Side-chain swaps in a nanobody designed against MraZ

The target is the transcriptional regulator MraZ from Eubacteriales: MLIGQYKHNVDLKGRLIMPQKFRDDLGETYIVTRGLDSCLFVYPMKEWEVLAERIKALPMAKGRELQRFFFANAEEVVTDAQGRMLIPANLRQYAGLKKEAVVIGSLTRVEIWDRQSWENACENLTGSAVEEAMIELGF

The starting nanobody, numbered sequentially like the target, is: QVQLQESGGGLVQPGGSLRLSCAASGDVSSILQMGWYRQSPGKQRELVATIFDDGITTHVYSVKGRFTISRENAKNAWYLQMNSLKPEDTGVYYCHAGLLYYPSSWGQGTQVTVSS

Computed backbone of the complex, before any changes:
Amino acid sequence: MLIGQYKHNVDLKGRLIMPQKFRDDLGETYIVTRGLDSCLFVYPMKEWEVLAERIKALPMAKGRELQRFFFANAEEVVTDAQGRMLIPANLRQYAGLKKEAVVIGSLTRVEIWDRQSWENACENLTGSAVEEAMIELGF
Amino acid sequence: QVQLQESGGGLVQPGGSLRLSCAASGDVSSILQMGWYRQSPGKQRELVATIFDDGITTHVYSVKGRFTISRENAKNAWYLQMNSLKPEDTGVYYCHAGLLYYPSSWGQGTQVTVSS
């Protein structure tokens, strides 16, 4: 179970230190792709395969859009002995990554956010907004 | 943009050695990480080894101690020295470049067959 939030820098060559707490769960290689809200989603291979099976099971029209969004931009990446991963250039651009990033655990995946984008997203997640969403979904 | 061309594949007996080469052309100064991947028959492509532009290497457990990734700066070439080859090392080997400003580049692949 991936949880927590860590502030890390992206260096001038697009490399990010993956938090140690996430490395064991991610494994030797893992997938980075576009996320929702202009962030990046990072999947352990097992969770990536689960997502792929779910998308393959969808009706053709919806499935094609999700395949284009998530799979066309996905890359298999590795963490080196110093804990660095190279974030692919097109994904850095998609997420608007500058120097400061926030790396979060989100249950079954990791997310990588530009710090400003994360702060803006958090301002929109008020306790009242969360409570309303939980009521709508039956929590 | 970067173009990659692999060479050095072939047929070899178990226990033998091969050296794969990856020649890069184009904007080679944009290469931050080179990697070798392989695709065995009936399996998905998998990472074998990487080398960052500062010389730090990573090898997957199944090849550690047998394979060595390296770089020759003067030739813009990368190598995979494969020793003590086993039948399970059979597959198509691909060179891969992680780039500073562009999407990653792949070579076309070179076949390695390890059999008696």

All structures and binding effects here are model predictions, and experiments might show something different.

What does L99F do to the starting design, the first baseline? The nanobody's Leu99, in CDR3, only grazes target Leu86, Ala89 and Arg92.

Prediction: The mutant ranks far worse and has no reliable pose. Such light contacts do not explain so large a drop.

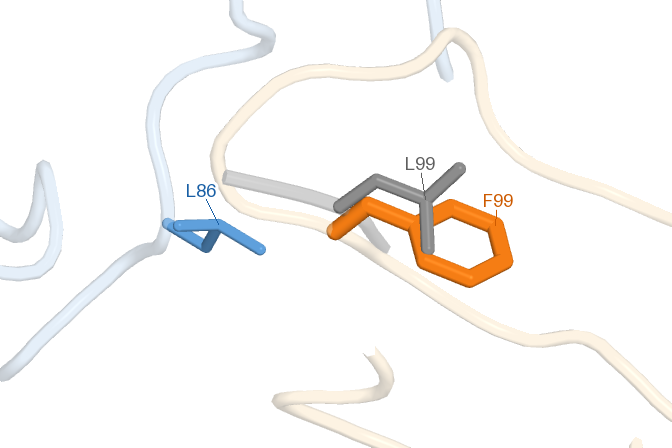
L99F near target Leu86, with the old side chain in gray, the new one in orange and target residues in blue. In every panel, a dashed line is a polar contact in that particular model; the text goes by what most predictions agree on, which may be fewer bonds.

What about Y101A, also in CDR3? Tyr101 just brushes target Ala89.

Prediction: The swap is predicted to be deleterious, and the binder's placement becomes uncertain. With so little direct contact to lose, the ring may matter more for supporting the loop.

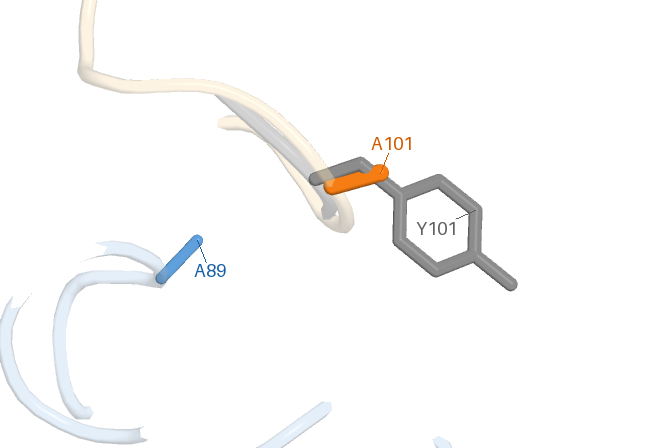
Y101A near target Ala89.

How does L32K fare in CDR1, where Leu32 packs against target Lys13 and Leu86?

Prediction: It ranks far worse, with no dependable pose. Lysine probably gives up nonpolar packing while bringing a positive charge close to target Lys13 and Arg15.

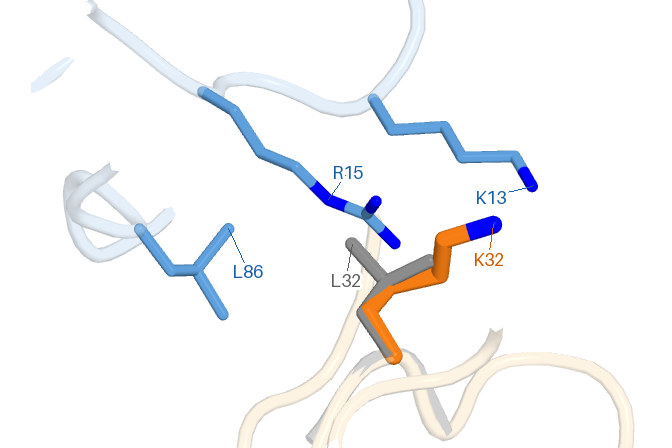
L32K, overlaid on the baseline pose, with target Lys13, Arg15 and Leu86.

What happens when L32F is paired with I56Y? Leu32 rests on target Lys13 and Leu86, and Ile56, in CDR2, on target Gln82.

Prediction: This mutant ranks far worse and cannot be placed with confidence. Either aromatic ring might crowd its site, but their effects cannot be separated.

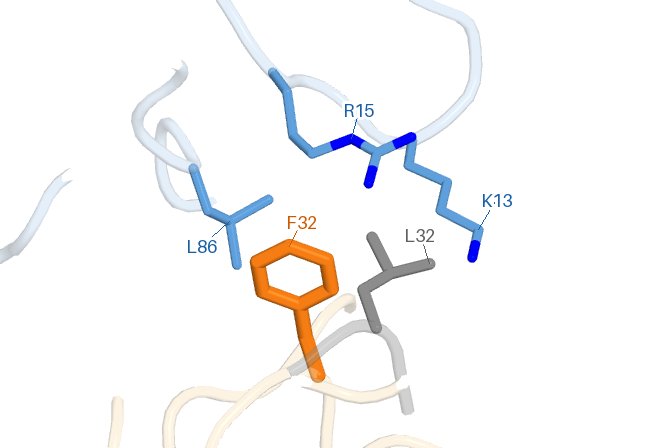
L32F with target Lys13, Arg15 and Leu86.

What do the acidic swaps I56E and L99D do together? Ile56 lies against target Gln82, while Leu99 skims target Leu86, Ala89 and Arg92.

Prediction: The pair is predicted to be deleterious, leaving the pose uncertain. Glu56 might be repelled by target Asp80, or Asp99 might suit its partly nonpolar surroundings poorly.

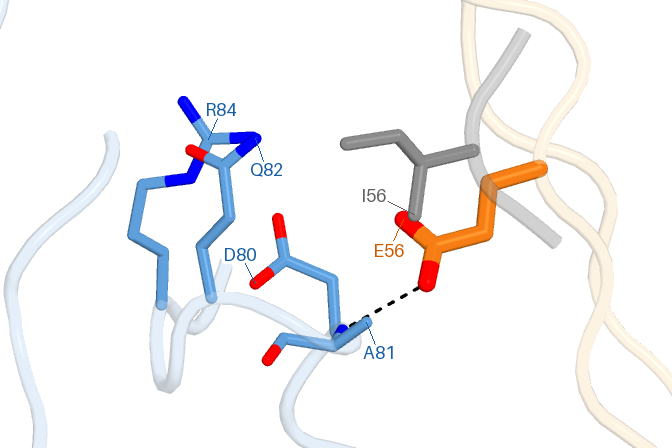
I56E with target Asp80, Ala81, Gln82 and Arg84.

What if L32P puts proline where Leu32 meets target Lys13 and Leu86?

Prediction: The mutant ranks far worse, and no convincing pose emerges. Proline lacks leucine's reach and its backbone NH, so it may disturb both the packing and the shape of CDR1.

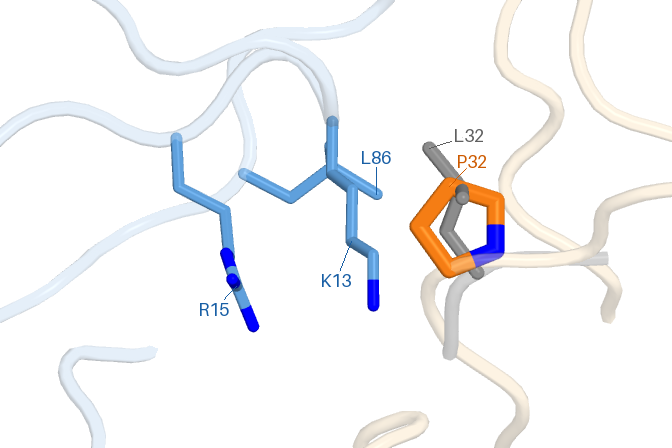
L32P with target Lys13, Arg15 and Leu86.

How do F52S and L99F behave in combination? Phe52, in CDR2, packs against target Asp80 and Arg84, and Leu99 lightly touches target Leu86, Ala89 and Arg92.

Prediction: The mutant ranks better, and both swaps enter the baseline. Ser52 only grazes target Arg15 and Arg84, Phe99 brushes target Leu86 and Ala89, and the binder's Leu32 gains a backbone hydrogen bond to target Arg15. Since L99F alone ranks far worse, F52S makes the difference when Phe99 is present, though it is not tried alone. A small polar residue may let the binder settle closer to this charged patch.

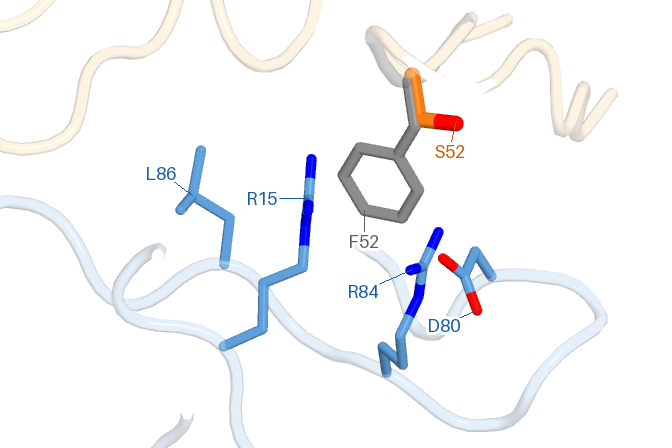
F52S with target Arg15, Asp80, Arg84 and Leu86.

What comes of I56L with L100E? Ile56 now packs against target Asp80 and Gln82. Leu100, in CDR3, lies against target Lys13 and makes a backbone hydrogen bond to target Arg92.

Prediction: The combination ranks far worse and lacks a trustworthy pose. One swap shifts a branch point and the other replaces a nonpolar side chain with an acid, and either could be responsible.

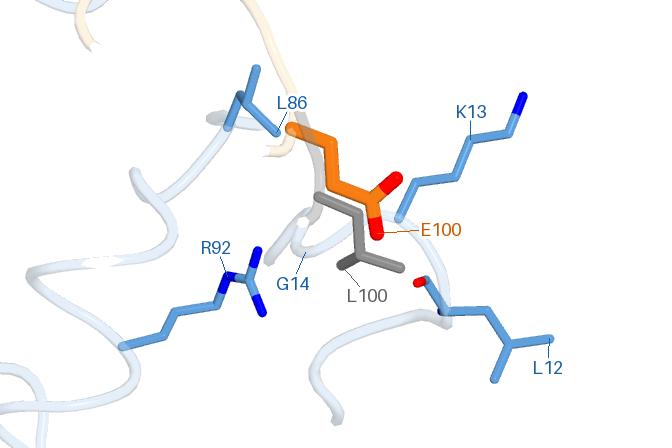
L100E with target Leu12, Lys13, Gly14, Leu86 and Arg92.

What does F99Y do by adding a hydroxyl to Phe99, which lightly touches target Leu86 and Ala89?

Prediction: The swap is predicted to be beneficial and is carried forward. Tyr99 keeps those light contacts and also brushes target Arg92. The hydroxyl may suit a partly exposed position, though the contacts change too little to explain the gain.

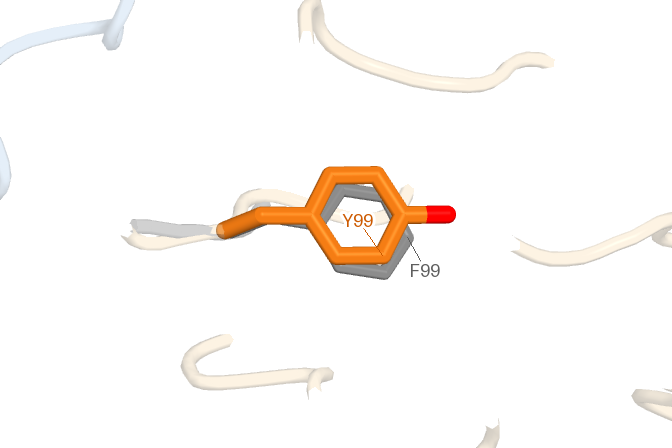
F99Y, with no target residue close enough to be drawn.

What follows from D54K in CDR2, where Asp54 forms a salt bridge with target Arg84?

Prediction: The mutant ranks far worse, without a reliable pose. Reversing the charge likely turns attraction to Arg84 into repulsion.

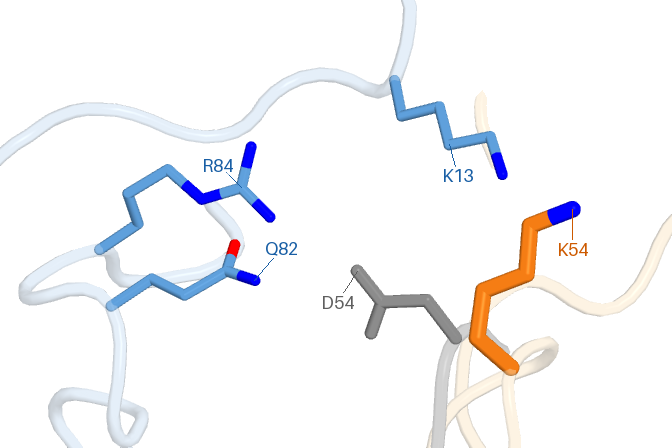
D54K with target Lys13, Gln82 and Arg84.

And D53Y, next door? Asp53 is salt-bridged to target Lys13 and Arg15.

Prediction: This swap is predicted to be strongly deleterious, and the binder's position is left in doubt. A bulky, neutral tyrosine presumably cannot replace a carboxylate that pairs with these basic side chains.

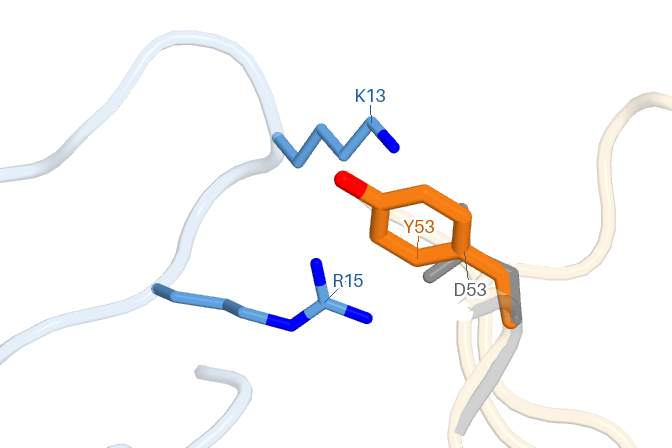
D53Y, overlaid on the baseline pose, with target Lys13 and Arg15.

How does L100R fare? Leu100 packs against target Lys13, and its backbone hydrogen-bonds to target Arg92.

Prediction: It ranks worse. Arg100 keeps those contacts, packs against target Leu12 and hydrogen-bonds to that residue's backbone. However, it puts a positive charge near target Arg92, and the binder's Leu47 loses its packing on target Val77. These costs seem to outweigh the added contacts.

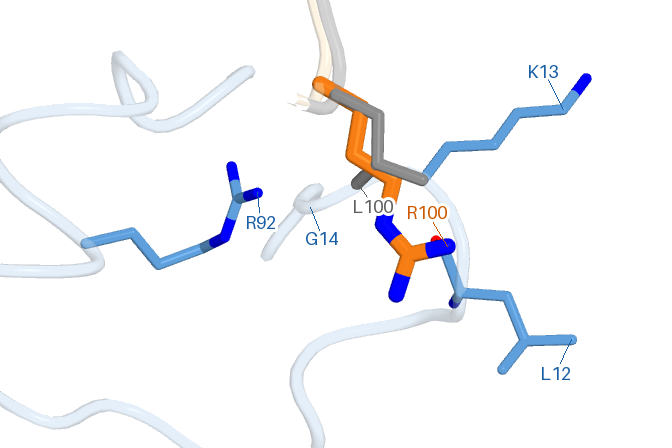
L100R with target Leu12, Lys13, Gly14 and Arg92.

What happens with T58G in CDR2, where Thr58 rests against target Val78?

Prediction: The mutant ranks far worse and finds no dependable pose. Glycine leaves no side chain to cover the valine and may also loosen the binder's backbone.

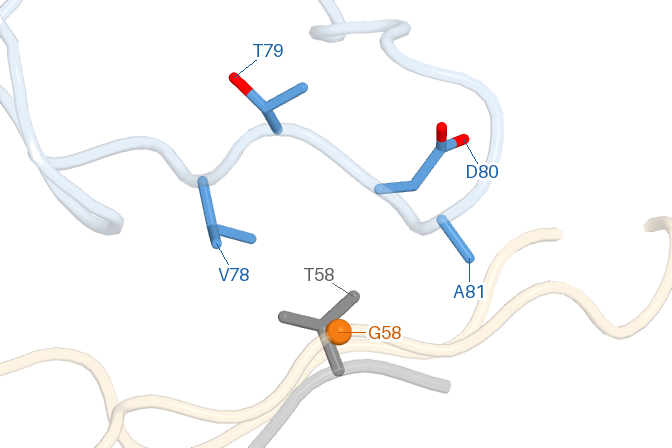
T58G with target Val78, Thr79, Asp80 and Ala81.

What about L32R together with G98H? Leu32 packs against target Lys13 and Leu86, with a backbone hydrogen bond to target Arg15. Gly98, in CDR3, makes only faint contact with target Leu86.

Prediction: The pair ranks far worse, with an uncertain pose. Arginine could meet the same repulsion suspected for Lys32, but the histidine's share is unknown.

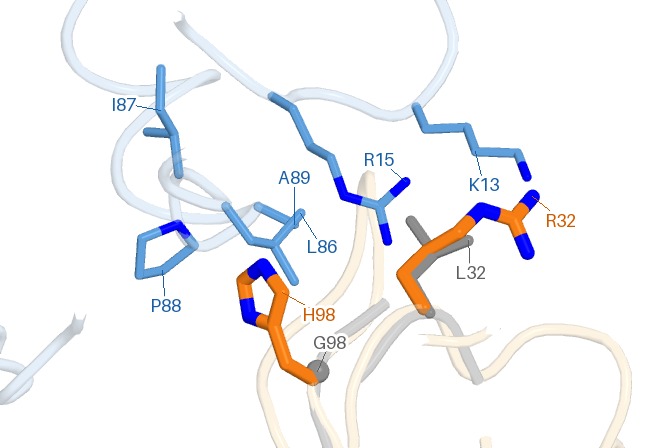
L32R and G98H, overlaid on the baseline pose, with target Lys13, Arg15, Leu86, Ile87, Pro88 and Ala89.

What does L100E do on its own, replacing the leucine that lies against target Lys13 and hydrogen-bonds through its backbone to target Arg92?

Prediction: It is predicted to be strongly deleterious even without I56L, and no convincing pose is found. An acid might seem a natural partner for these basic residues, yet both charges tried here rank below leucine. The position probably favors nonpolar packing along the hydrocarbon part of Lys13.

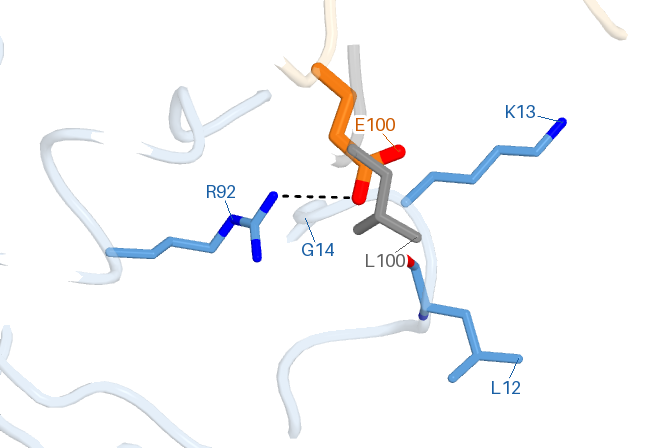
L100E with target Leu12, Lys13, Gly14 and Arg92.

How does G98M fare, placing a side chain where Gly98 only skims target Leu86?

Prediction: The mutant ranks better and becomes the baseline. Met98 packs against target Leu86 and Pro88, while the binder's Thr50 loses its packing on target Val78. The flexible, nonpolar methionine likely fills space over a hydrophobic patch that glycine leaves open.

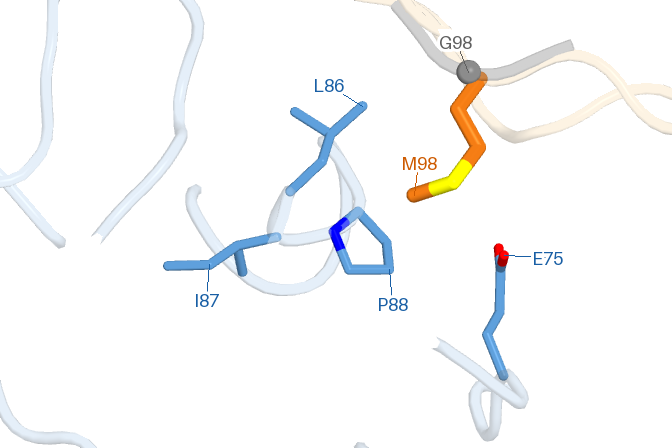
G98M with target Glu75, Leu86, Ile87 and Pro88.

What does T50A do in CDR2, now that Thr50 only brushes target Val78?

Prediction: The swap is predicted to be deleterious. Ala50 has no lasting contact with the target. Elsewhere, the binder's Tyr61 stops packing against target Glu28, and its His96 loses a hydrogen bond to target Glu75. Thr50 may therefore help set how the whole binding face sits.

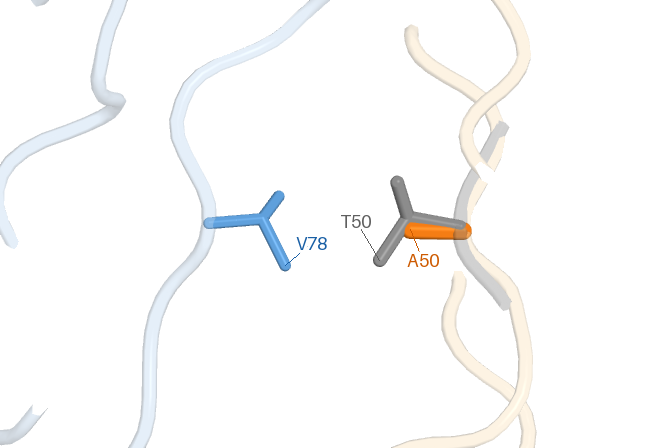
T50A near target Val78.

What if L32A shortens Leu32, which packs against target Lys13 and Leu86 and has a backbone hydrogen bond to target Arg15?

Prediction: The mutant ranks far worse. Ala32 merely grazes target Arg15 and Leu86, and the binder's Tyr99 loses a backbone hydrogen bond to target Arg92. Along with the other swaps here, this suggests that the site needs leucine's size and shape as well as its nonpolar character.

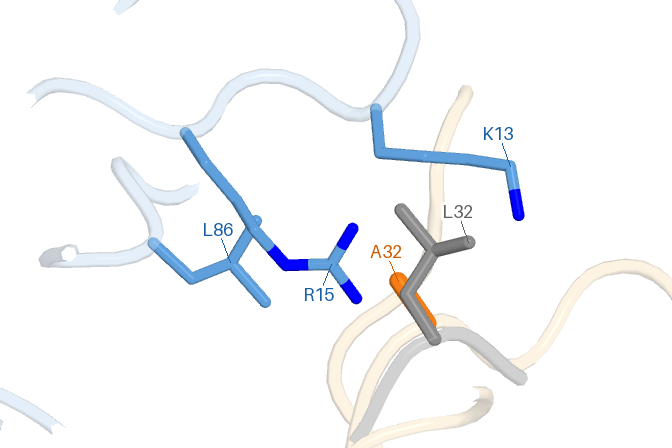
L32A with target Lys13, Arg15 and Leu86.

The best design overall carries F52S, G98M and L99Y, the last reached by way of phenylalanine. It ranks far better than the start, and its interface is predicted with confidence.

Its sequence is: QVQLQESGGGLVQPGGSLRLSCAASGDVSSILQMGWYRQSPGKQRELVATISDDGITTHVYSVKGRFTISRENAKNAWYLQMNSLKPEDTGVYYCHAMYLYYPSSWGQGTQVTVSS

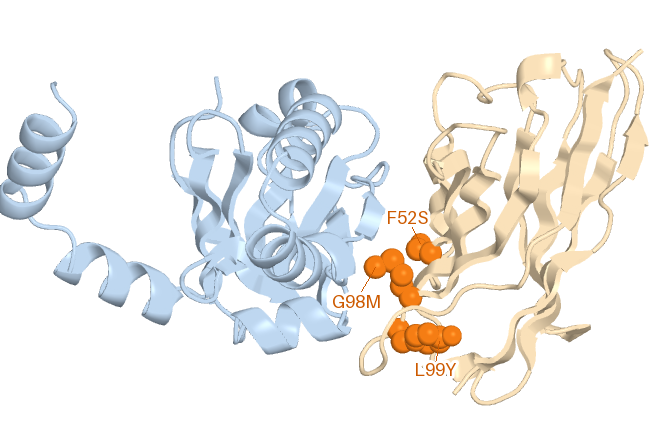
The final complex, with the target in pale blue, the binder in pale orange and side chains that differ from the start as orange spheres.

What, then, does MraZ want from a binder? The predictions favor acids facing its basic patch, with the binder's Asp53 paired to target Lys13 and Arg15, and Asp54 to target Arg84. Beside them they favor fitted nonpolar side chains: Leu32 on target Lys13 and Leu86, Met98 on target Leu86 and Pro88, and Leu100 on target Lys13. Small, polar Ser52 is preferred to phenylalanine, at least when Phe99 is present. With Ser52 in place, tyrosine outranks phenylalanine at 99, and the backbones of Tyr99 and Leu100 hydrogen-bond to target Arg92.

The binder's Thr58 covers target Val78, as does framework Leu47. Other modelled contacts are not tested by single swaps: Ile56 with target Asp80 and Gln82, Gln33 with target Leu86, Tyr37 with the backbone of target Glu76, Tyr61 with target Glu28, and His96 and Ser104 with target Glu75.

The predictions argue against giving up either aspartate, putting a charge at 100, or replacing Leu32 with a basic residue, alanine or proline. They also disfavor trimming Thr58, Thr50 or Tyr101, even though the last two hardly touch the target.